Fitting a minibinder to a helical patch on an archaeal helicase domain

How do you cover a surface that is greasy in one stretch and polar in the next? Burying hydrocarbon is favorable, but polar groups that lose their water need new partners. That is the problem at this site on an ATP-dependent helicase C-terminal domain-containing protein from Candidatus Poseidoniales. All structures and outcomes here are computed, and none has been tested at the bench.

Target sequence: MVVATDVTTTYRQRSPANTARMQEHLRALIQAAPGHVAVFAPSYALLEEIVTDAHWPVHRTVVESSDWDKSKADEVLDTLEREREAGRKVLLAGTFGARLSEGVDYRGGLLDAVACIGLPIAPPGVVQDGLKAFVGERFGKDKSWRYTMTQPAVNRVLQAMGRPIRGIDDRAVVLLLEQRCEQPMYRKCFPGDLQMVPMSDPSGLKRLAERFYRRVPRVPTP

Starting binder: SKEKVLLQSRVAQGSLILDLRALLVDGRLRIEMELTDDGTSSAEDREIFSGIKEFFKEFARRRYGQ

Folding the sequences together gives this model.
């Protein structure tokens, strides 16, 4: 798993330069991947800004809409299978916590890479603030933030990566476009056996991914 | 029937996940809680999550209860 350490979705650090850098990393990953790539963002607004409004070196970009149901998600799976059989690359774009990131079983080898933009941190609100205060007052401040804010956000990223679906992990590169993932309070929310590789160079990312795909061929034997 | 989500949140530690919802269904408060546990959770965490369930019930009832 690769972490881009020079980009973030932290509100104060958002900028056109940050967006362009995220796009450079994502483009490098797409160029290195032999087949389909999925990308997930914390919101449709960020997905639109970073992914939808850009050109990608793919046959087609398929973008999730907030009104998609299970039937539409299944149609997208069928499209991915057909395009893969035709040797055509698709960029699949969606949001964390929606159909594509949590409601779809990507069968083995259907995705060659998954990119995760930012962290889906819960917004402020009366219930979230109340939960955080309750846990903090009774069980400690470090548990408060972790149990109500950081761990839930990381768990959404892990679901998007296909972490519960073991077959994809052996053949896919995972890219985290969020520098906070290396901070101790976020890193401890990831499984301890999950290796993170820091990256701040899109050309270096491309070479690393190309090396990975050479070692793990897409189709092992006829 | 008409259904409106009043509150929604998620609390987690490792693979232990608690989804929390309060809904208005036909003018009545309904509280839904779903716990996902793969068997690796600690007894301490399960106790904490039990306390969170009770807090959420009371919070929702005080705010939206009759």
């Amino acid at each position: 798993m690769v972490v881009a350490t020079d980009v973030t979705t932290t509100y104060r650090q958002r900028s056109p330069a940050n967006t362009a850098r995220m796009q450079e990393h994502l483009r490098a990953l797409i160029q290195a991947a032999p087949g389909h790539v999925a990308v997930f963002a914390p919101s449709y607004a960020l997905l639109e800004e970073i992914v939808t409004d850009a050109h990608w070196p793919v046959h087609r970009t398929v973008v999730e809409s907030s009104d998609w149901d299970k039937s539409k998600a299944d149609e997208v799976l069928d499209t991915l299978e057909r395009e893969r059989e035709a040797g055509r690359k698709v960029l699949l774009a969606g949001t964390f916590g929606a159909r594509l990131s949590e409601g779809v079983d990507y069968r083995g080898g259907l995705l060659d890479a998954v990119a995760c933009i930012g962290l889906p941190i819960a917004p402020p609100g009366v219930v979230q603030d109340g939960l955080k205060a309750f846990v903090g007052e009774r069980f400690g401040k470090d548990k408060s933030w972790r149990y109500t804010m950081t761990q839930p956000a990381v768990n959404r990223v892990l679901q998007a990566m296909g972490r519960p679906i073991r077959g994809i992990d052996d053949r896919a590169v995972v890219l985290l476009l969020e520098q906070r993932c290396e901070q101790p309070m976020y890193r401890k929310c990831f499984p301890g056996d999950l290796q993170m590789v820091p990256m701040s160079d899109p050309s270096g990312l491309k070479r690393l991914a190309e090396r990975f795909y050479r070692r793990v061929p897409r189709v092992p034997t006829p | 029937s008409k259904e409106k989500v009043l509150l929604q949140s998620r609390v987690a530690q490792g693979s232990l996940i608690l989804d929390l919802r309060a809904l208005l269904v036909d003018g009545r408060l309904r509280i839904e809680m779903e716990l996902t546990d793969d068997g690796t959770s600690s007894a301490e965490d399960r106790e904490i999550f039990s306390g969170i369930k009770e807090f959420f019930k009371e919070f929702a009832r005080r705010r939206y209860g009759q």

The binder has 66 residues, so every residue numbered above 100 is the target's. The site is helical, with nonpolar Val126, Val127, Leu131, Phe134, Val135 and Phe139, followed by a more polar stretch including Lys143, Arg146, Tyr147, Gln151 and Asn155. The binder meets it mainly with its first strand and its helix. Each candidate is made from, and compared with, the best design so far, which I call the reference.

The first candidate combines L7I, E44Q and I48F. On the strand, Leu7 touches Val127; on the helix, Glu44 forms a salt bridge with Lys143, and Ile48 rests against Phe139, Lys143 and Tyr147. Its affinity probably sinks far below the reference's. No reliable pose emerges, so the lost charge pair and crowding by the new ring are only suspects.

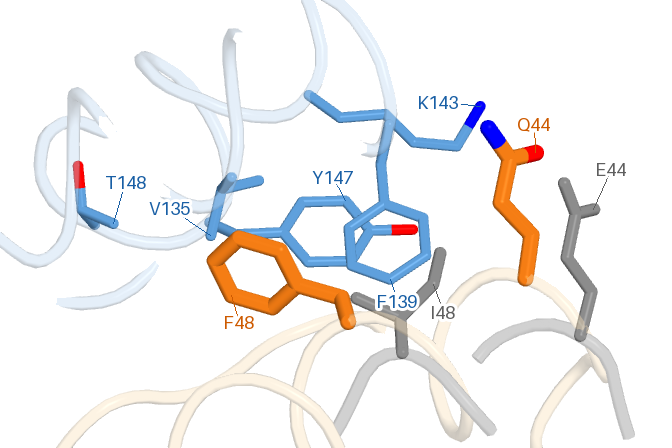
I48F and E44Q, laid onto the earlier pose near Phe139, Lys143 and Tyr147, with old side chains gray, new ones orange and target residues blue. Here and below, any dashes link polar atoms that lie close in one sampled model; the text goes by what most predictions agree on, which may be fewer bonds.

Next come S9N and F55I. The strand's Ser9 hydrogen bonds to Gln128, and the helix's Phe55 covers Gly130, Leu131 and Phe134. After these substitutions, predicted affinity is much lower, and the binder cannot be placed with confidence. Isoleucine may cover less than the ring does, though Asn9 could also be responsible.

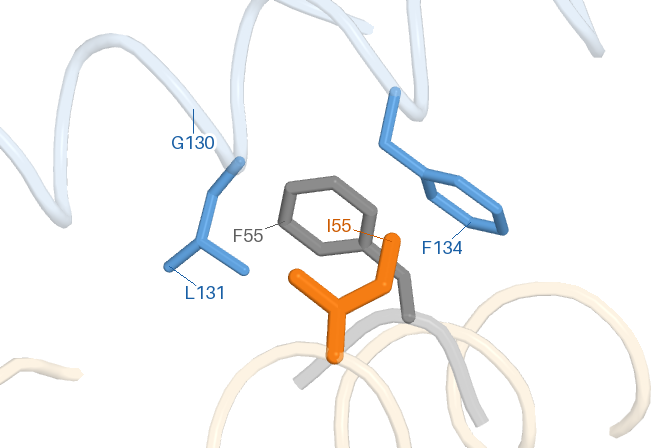
F55I beside Gly130, Leu131 and Phe134.

F55W changes that same ring over Gly130, Leu131 and Phe134. It seems, from the prediction, to bind more strongly than the reference, and takes its place. Tryptophan keeps those partners, while Ser9 gains contact with Val127, Val11 with Leu131 and Arg63 with Val126. Having no side chain, Gly130 plausibly leaves a hollow that the broader indole fills better.

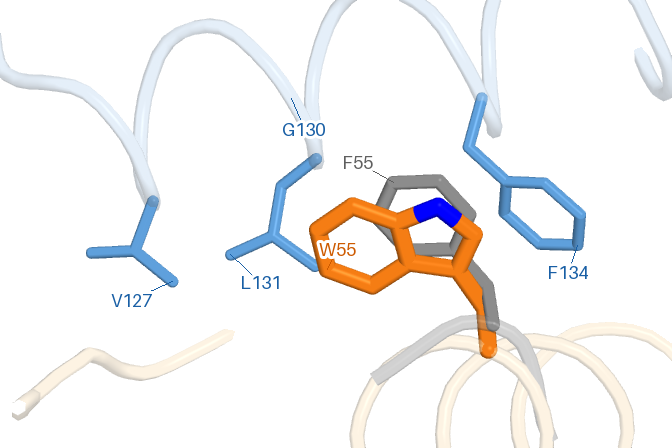
F55W with Val127, Gly130, Leu131 and Phe134.

Now take R10M, Q13L and E44R. On the strand, Arg10 touches Pro152 near the like-charged Arg156, and Gln13 lies on Tyr147 and hydrogen bonds to Arg146. Glu44 pairs with Lys143. In the model, the trio makes the binder far less sticky. Met10 contacts Pro152 and Arg156, and Leu13 contacts Phe139 and Tyr147, but Arg44 only grazes Arg138. The salt bridge and the hydrogen bonds to Arg146, from Gly14 to Gln151 and from Asp45 to Tyr147 disappear, which likely outweighs any relief of repulsion.

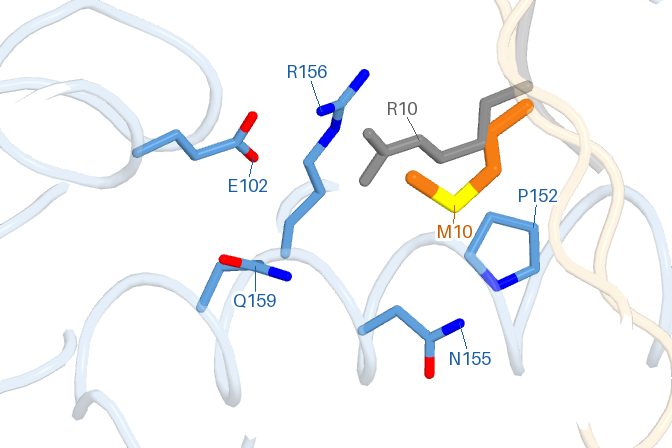
R10M near Pro152, Asn155 and Arg156.

D45Y replaces the helix aspartate that hydrogen bonds to Tyr147. Affinity probably falls well below the reference's, and no trustworthy complex appears. Presumably a bulky ring cannot stand in for a short carboxylate accepting a hydrogen bond from the tyrosine hydroxyl.

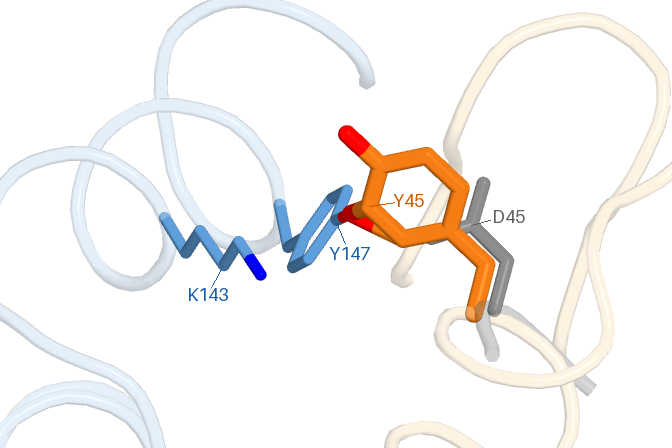
D45Y beside Lys143 and Tyr147.

A12Q comes with R63A. The strand's Ala12 makes a backbone-to-backbone hydrogen bond with Tyr147 and nestles against Gln151 and Pro152, while the helix's Arg63 touches Val126. Afterward, computed affinity is much lower. Gln12 keeps the backbone bond and adds a hydrogen bond to Asn155, but Gly14 loses its bonds to Gln151 and Asn155, and Ala63 lets go of Val126. The longer glutamine may displace the neighboring loop, although either substitution could be costly.

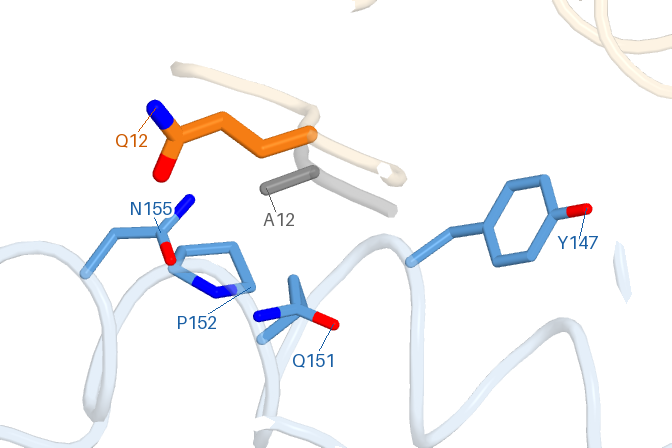
A12Q among Tyr147, Gln151, Pro152 and Asn155.

I52L moves a branch on the helix residue that meets Phe134 and Val135. This variant is predicted to bind less strongly than the reference. Leucine keeps both partners and adds Leu131, yet Ser9 slips off Val127 and Arg63 off Val126. Since the two are isomers, shape is the likely issue.

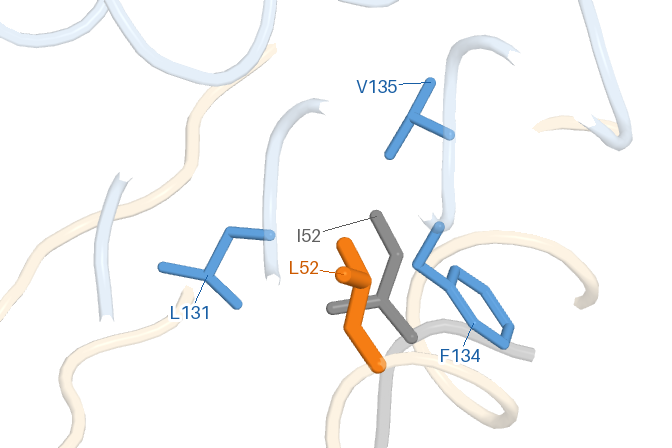
I52L against Leu131, Phe134 and Val135.

S9L, G51S and I52F arrive together. Ser9 touches Val127 and bonds to Gln128, the helix's Gly51 skims Phe134, and Ile52 meets Phe134 and Val135. The set leaves the modelled binder far less sticky, without a dependable pose. Leucine cannot make serine's hydrogen bond and phenylalanine may overfill its spot, but the effects cannot be separated.

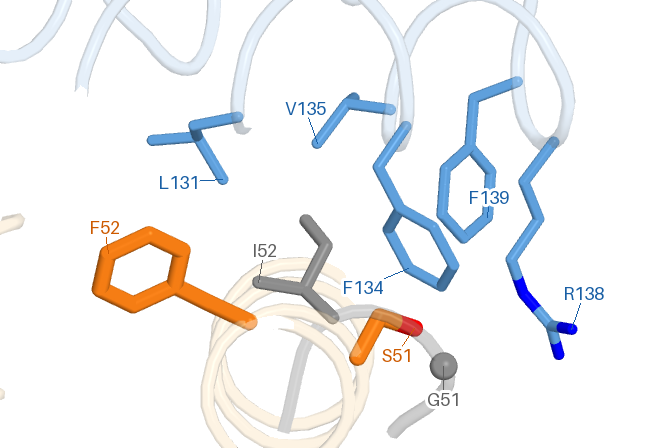
I52F and G51S near Leu131, Phe134, Val135 and Phe139.

L7Y and D45W replace the leucine on Val127 and the aspartate bonded to Tyr147. Affinity probably drops far beneath the reference's, and the binder's position is uncertain. This fits the earlier D45Y result, though Tyr7 may contribute.

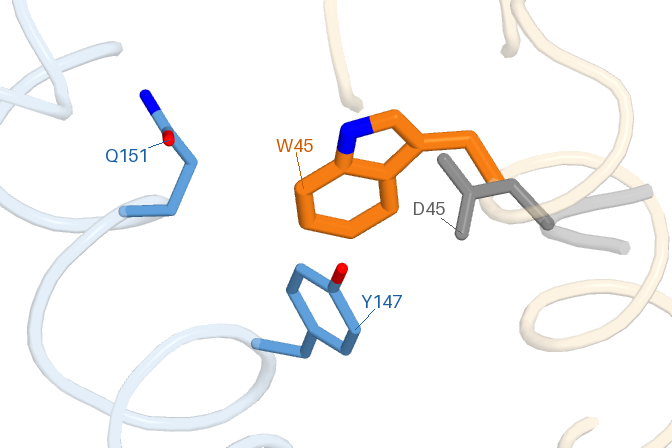
D45W near Tyr147 and Gln151.

Then there are G14H and W55L. The loop's Gly14 bonds through its backbone to Gln151 and Asn155, and Trp55 covers Gly130, Leu131 and Phe134. After the pair, expected affinity is much lower, with no convincing placement. Histidine could crowd the loop, and leucine lacks the indole's broad face.

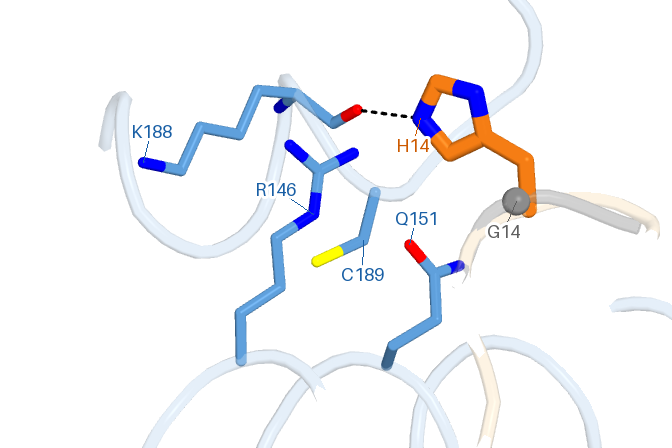
G14H near Arg146, Gln151, Lys188 and Cys189.

V11M lengthens the strand residue touching Leu131 and Tyr147. The prediction suggests weaker binding than the reference's. Methionine retains only Leu131. New contacts appear, including a backbone bond from Arg10 to Asn155, but Ser9 loses Val127 and Gln128. Compact, beta-branched valine probably seats the strand better.

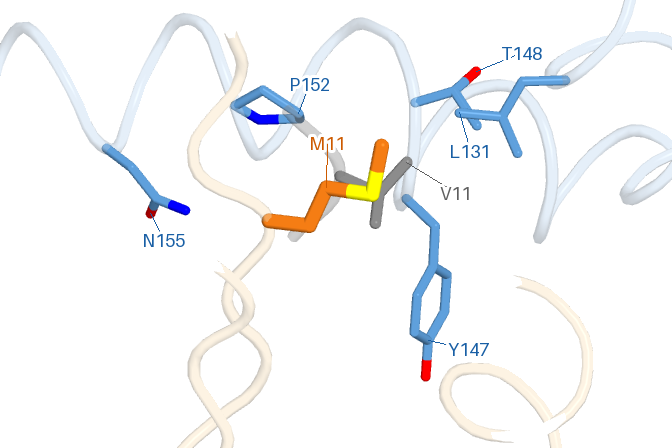
V11M with Leu131, Tyr147 and Thr148.

I48T, G51E and W55V all lie along the helix, where Ile48 meets Phe139, Lys143 and Tyr147, Gly51 brushes Phe134, and Trp55 spans Gly130, Leu131 and Phe134. They render the binder much less sticky in the model, and its pose is unresolved. Shrinking the hydrophobic side chains and putting a charge between them plausibly spoils this face.

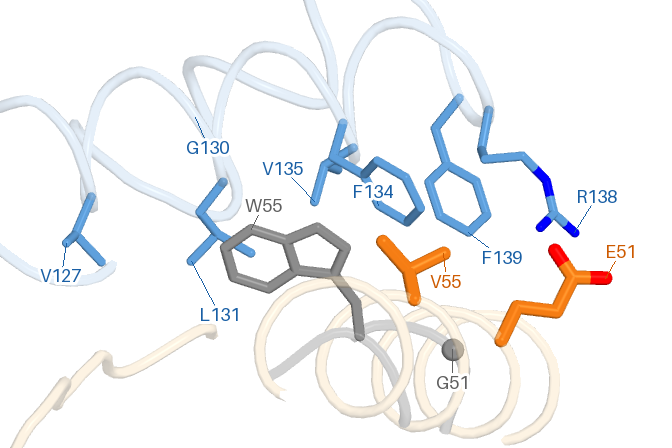
W55V and G51E near Gly130, Leu131, Phe134 and Phe139.

A12W and F56L alter the alanine held against Tyr147, Gln151 and Pro152, and the helix ring touching Val127. Affinity probably ends up far below the reference's. The binder shifts: Trp12 lands on Asn155 and Leu158 without the backbone bond to Tyr147, Leu56 scarcely reaches Val127, and Ser9 leaves Gln128. As with glutamine, position 12 seems short of room, though F56L clouds the attribution.

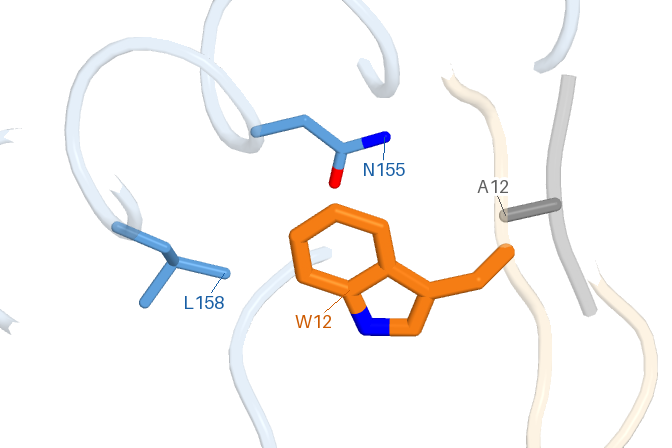
A12W near Asn155 and Leu158, with the old binder laid onto the new pose.

G14S and S42T are both in loops. Gly14 bonds to Gln151 and Asn155, while Ser42 has no lasting target contact. After these substitutions, predicted affinity is higher, making this the reference. Ser14 keeps the backbone bonds and Thr42 stays clear of the target. Elsewhere, Gln13 settles against Arg146, Glu47 against Phe139 and Trp55 against Val127, while Arg63 leaves Val126. The benefit may be indirect, and neither substitution can claim it alone.

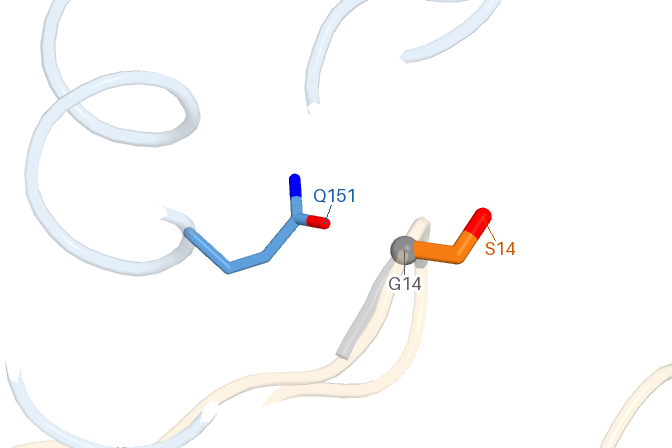
G14S beside Gln151.

I48V trims one carbon from the side chain against Phe139, Lys143 and Tyr147. It appears in the model to bind less strongly than the reference. Valine keeps the same neighbors, but Glu47 loses Phe139. The smaller side chain probably fills the space less snugly.

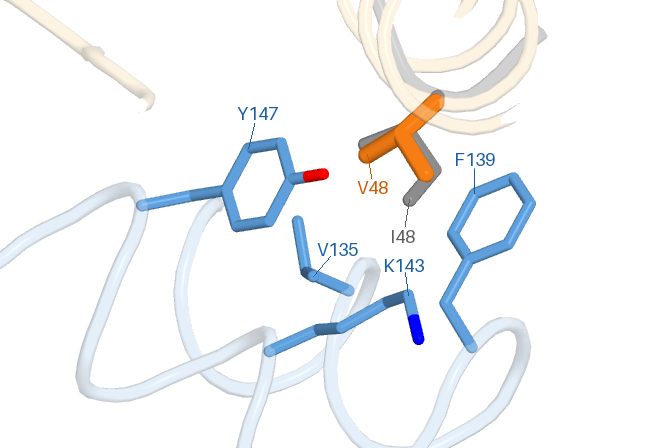
I48V among Val135, Phe139, Lys143 and Tyr147.

S14G, L16V and G51A follow. Ser14 bonds through its backbone to Gln151 and Asn155, Leu16 on the second strand just reaches Asn155, and Gly51 grazes Phe134 and Arg138. Together they make the modelled binder stickier, and all are carried forward. Gly14 keeps the bonds, Val16 makes no steady contact, Ala51 sits against Phe134 and Phe139, and Arg63 regains Val126. The added methyl at 51 is an appealing explanation, since alanine also favors helices, but it is never tested alone.

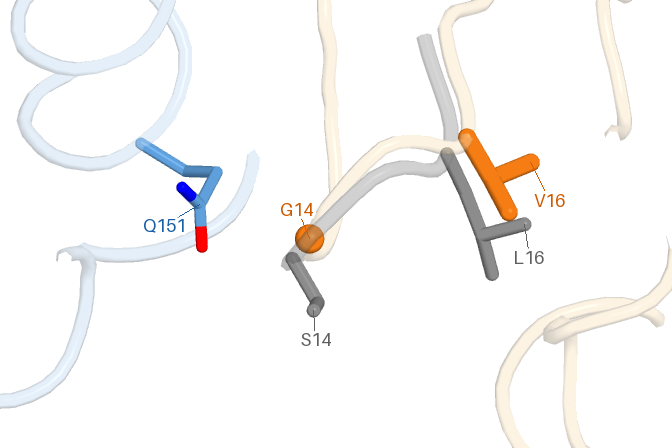
S14G and L16V, with Gln151 shown.

Consider S9Q, G14S and I48E. Ser9 bonds to Gln128, Gly14 to Gln151 and Asn155, and Ile48 rests on Phe139, Lys143 and Tyr147. Affinity probably sinks far below the reference's. Gln9 and Ser14 preserve their bonds, and Glu48 even forms a salt bridge with Lys143 and a hydrogen bond to Tyr147. However, Asp45 loses Tyr147, Val11 loses Thr148, and Gln13 packs less against Arg146. Glu48 may pay to shed water and compete with Asp45, though the other substitutions could matter too.

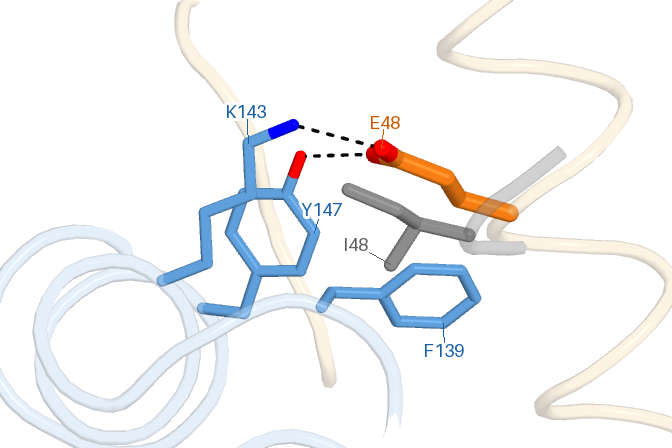
I48E among Phe139, Lys143 and Tyr147.

The best design overall is therefore the start plus L16V, S42T, G51A and F55W, with position 14 back at glycine. It is predicted to bind far better than the start, with a confidently modelled interface.

Final binder: SKEKVLLQSRVAQGSVILDLRALLVDGRLRIEMELTDDGTSTAEDREIFSAIKEWFKEFARRRYGQ

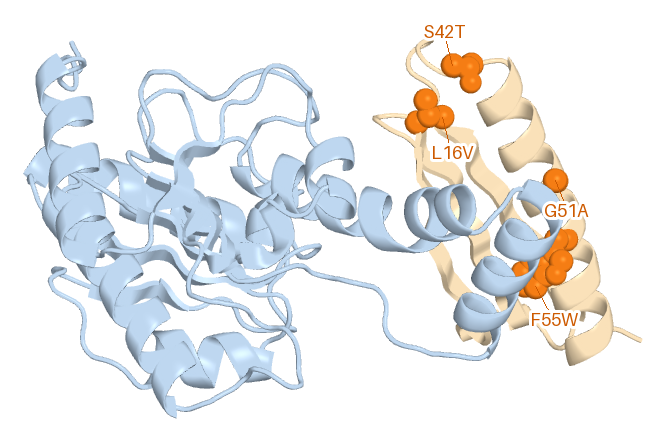
The final complex, with the target pale blue, the binder pale orange and side chains differing from the start as orange spheres.

For this target, the predictions favor a closely fitted hydrophobic helix face: tryptophan at 55 over Gly130, isoleucine at 48 and 52, and, less certainly, alanine at 51. Leu7, Phe56 and Phe59 cover the Val126 and Val127 end, while Val11 and Phe49 meet Tyr147. On the polar side, they favor keeping Ser9 for Gln128, Gln13 for Arg146, Glu44 for Lys143 and Asp45 for Tyr147, with alanine at 12 and glycine or serine at 14 making backbone hydrogen bonds. Much of that rests on combined substitutions. The clearest things to avoid are an aromatic ring at 45, methionine at 11, valine at 48 and leucine at 52. Bulk at 12, charge at 48 and aliphatic side chains at 55 also look unfavorable, though each appears only alongside other changes.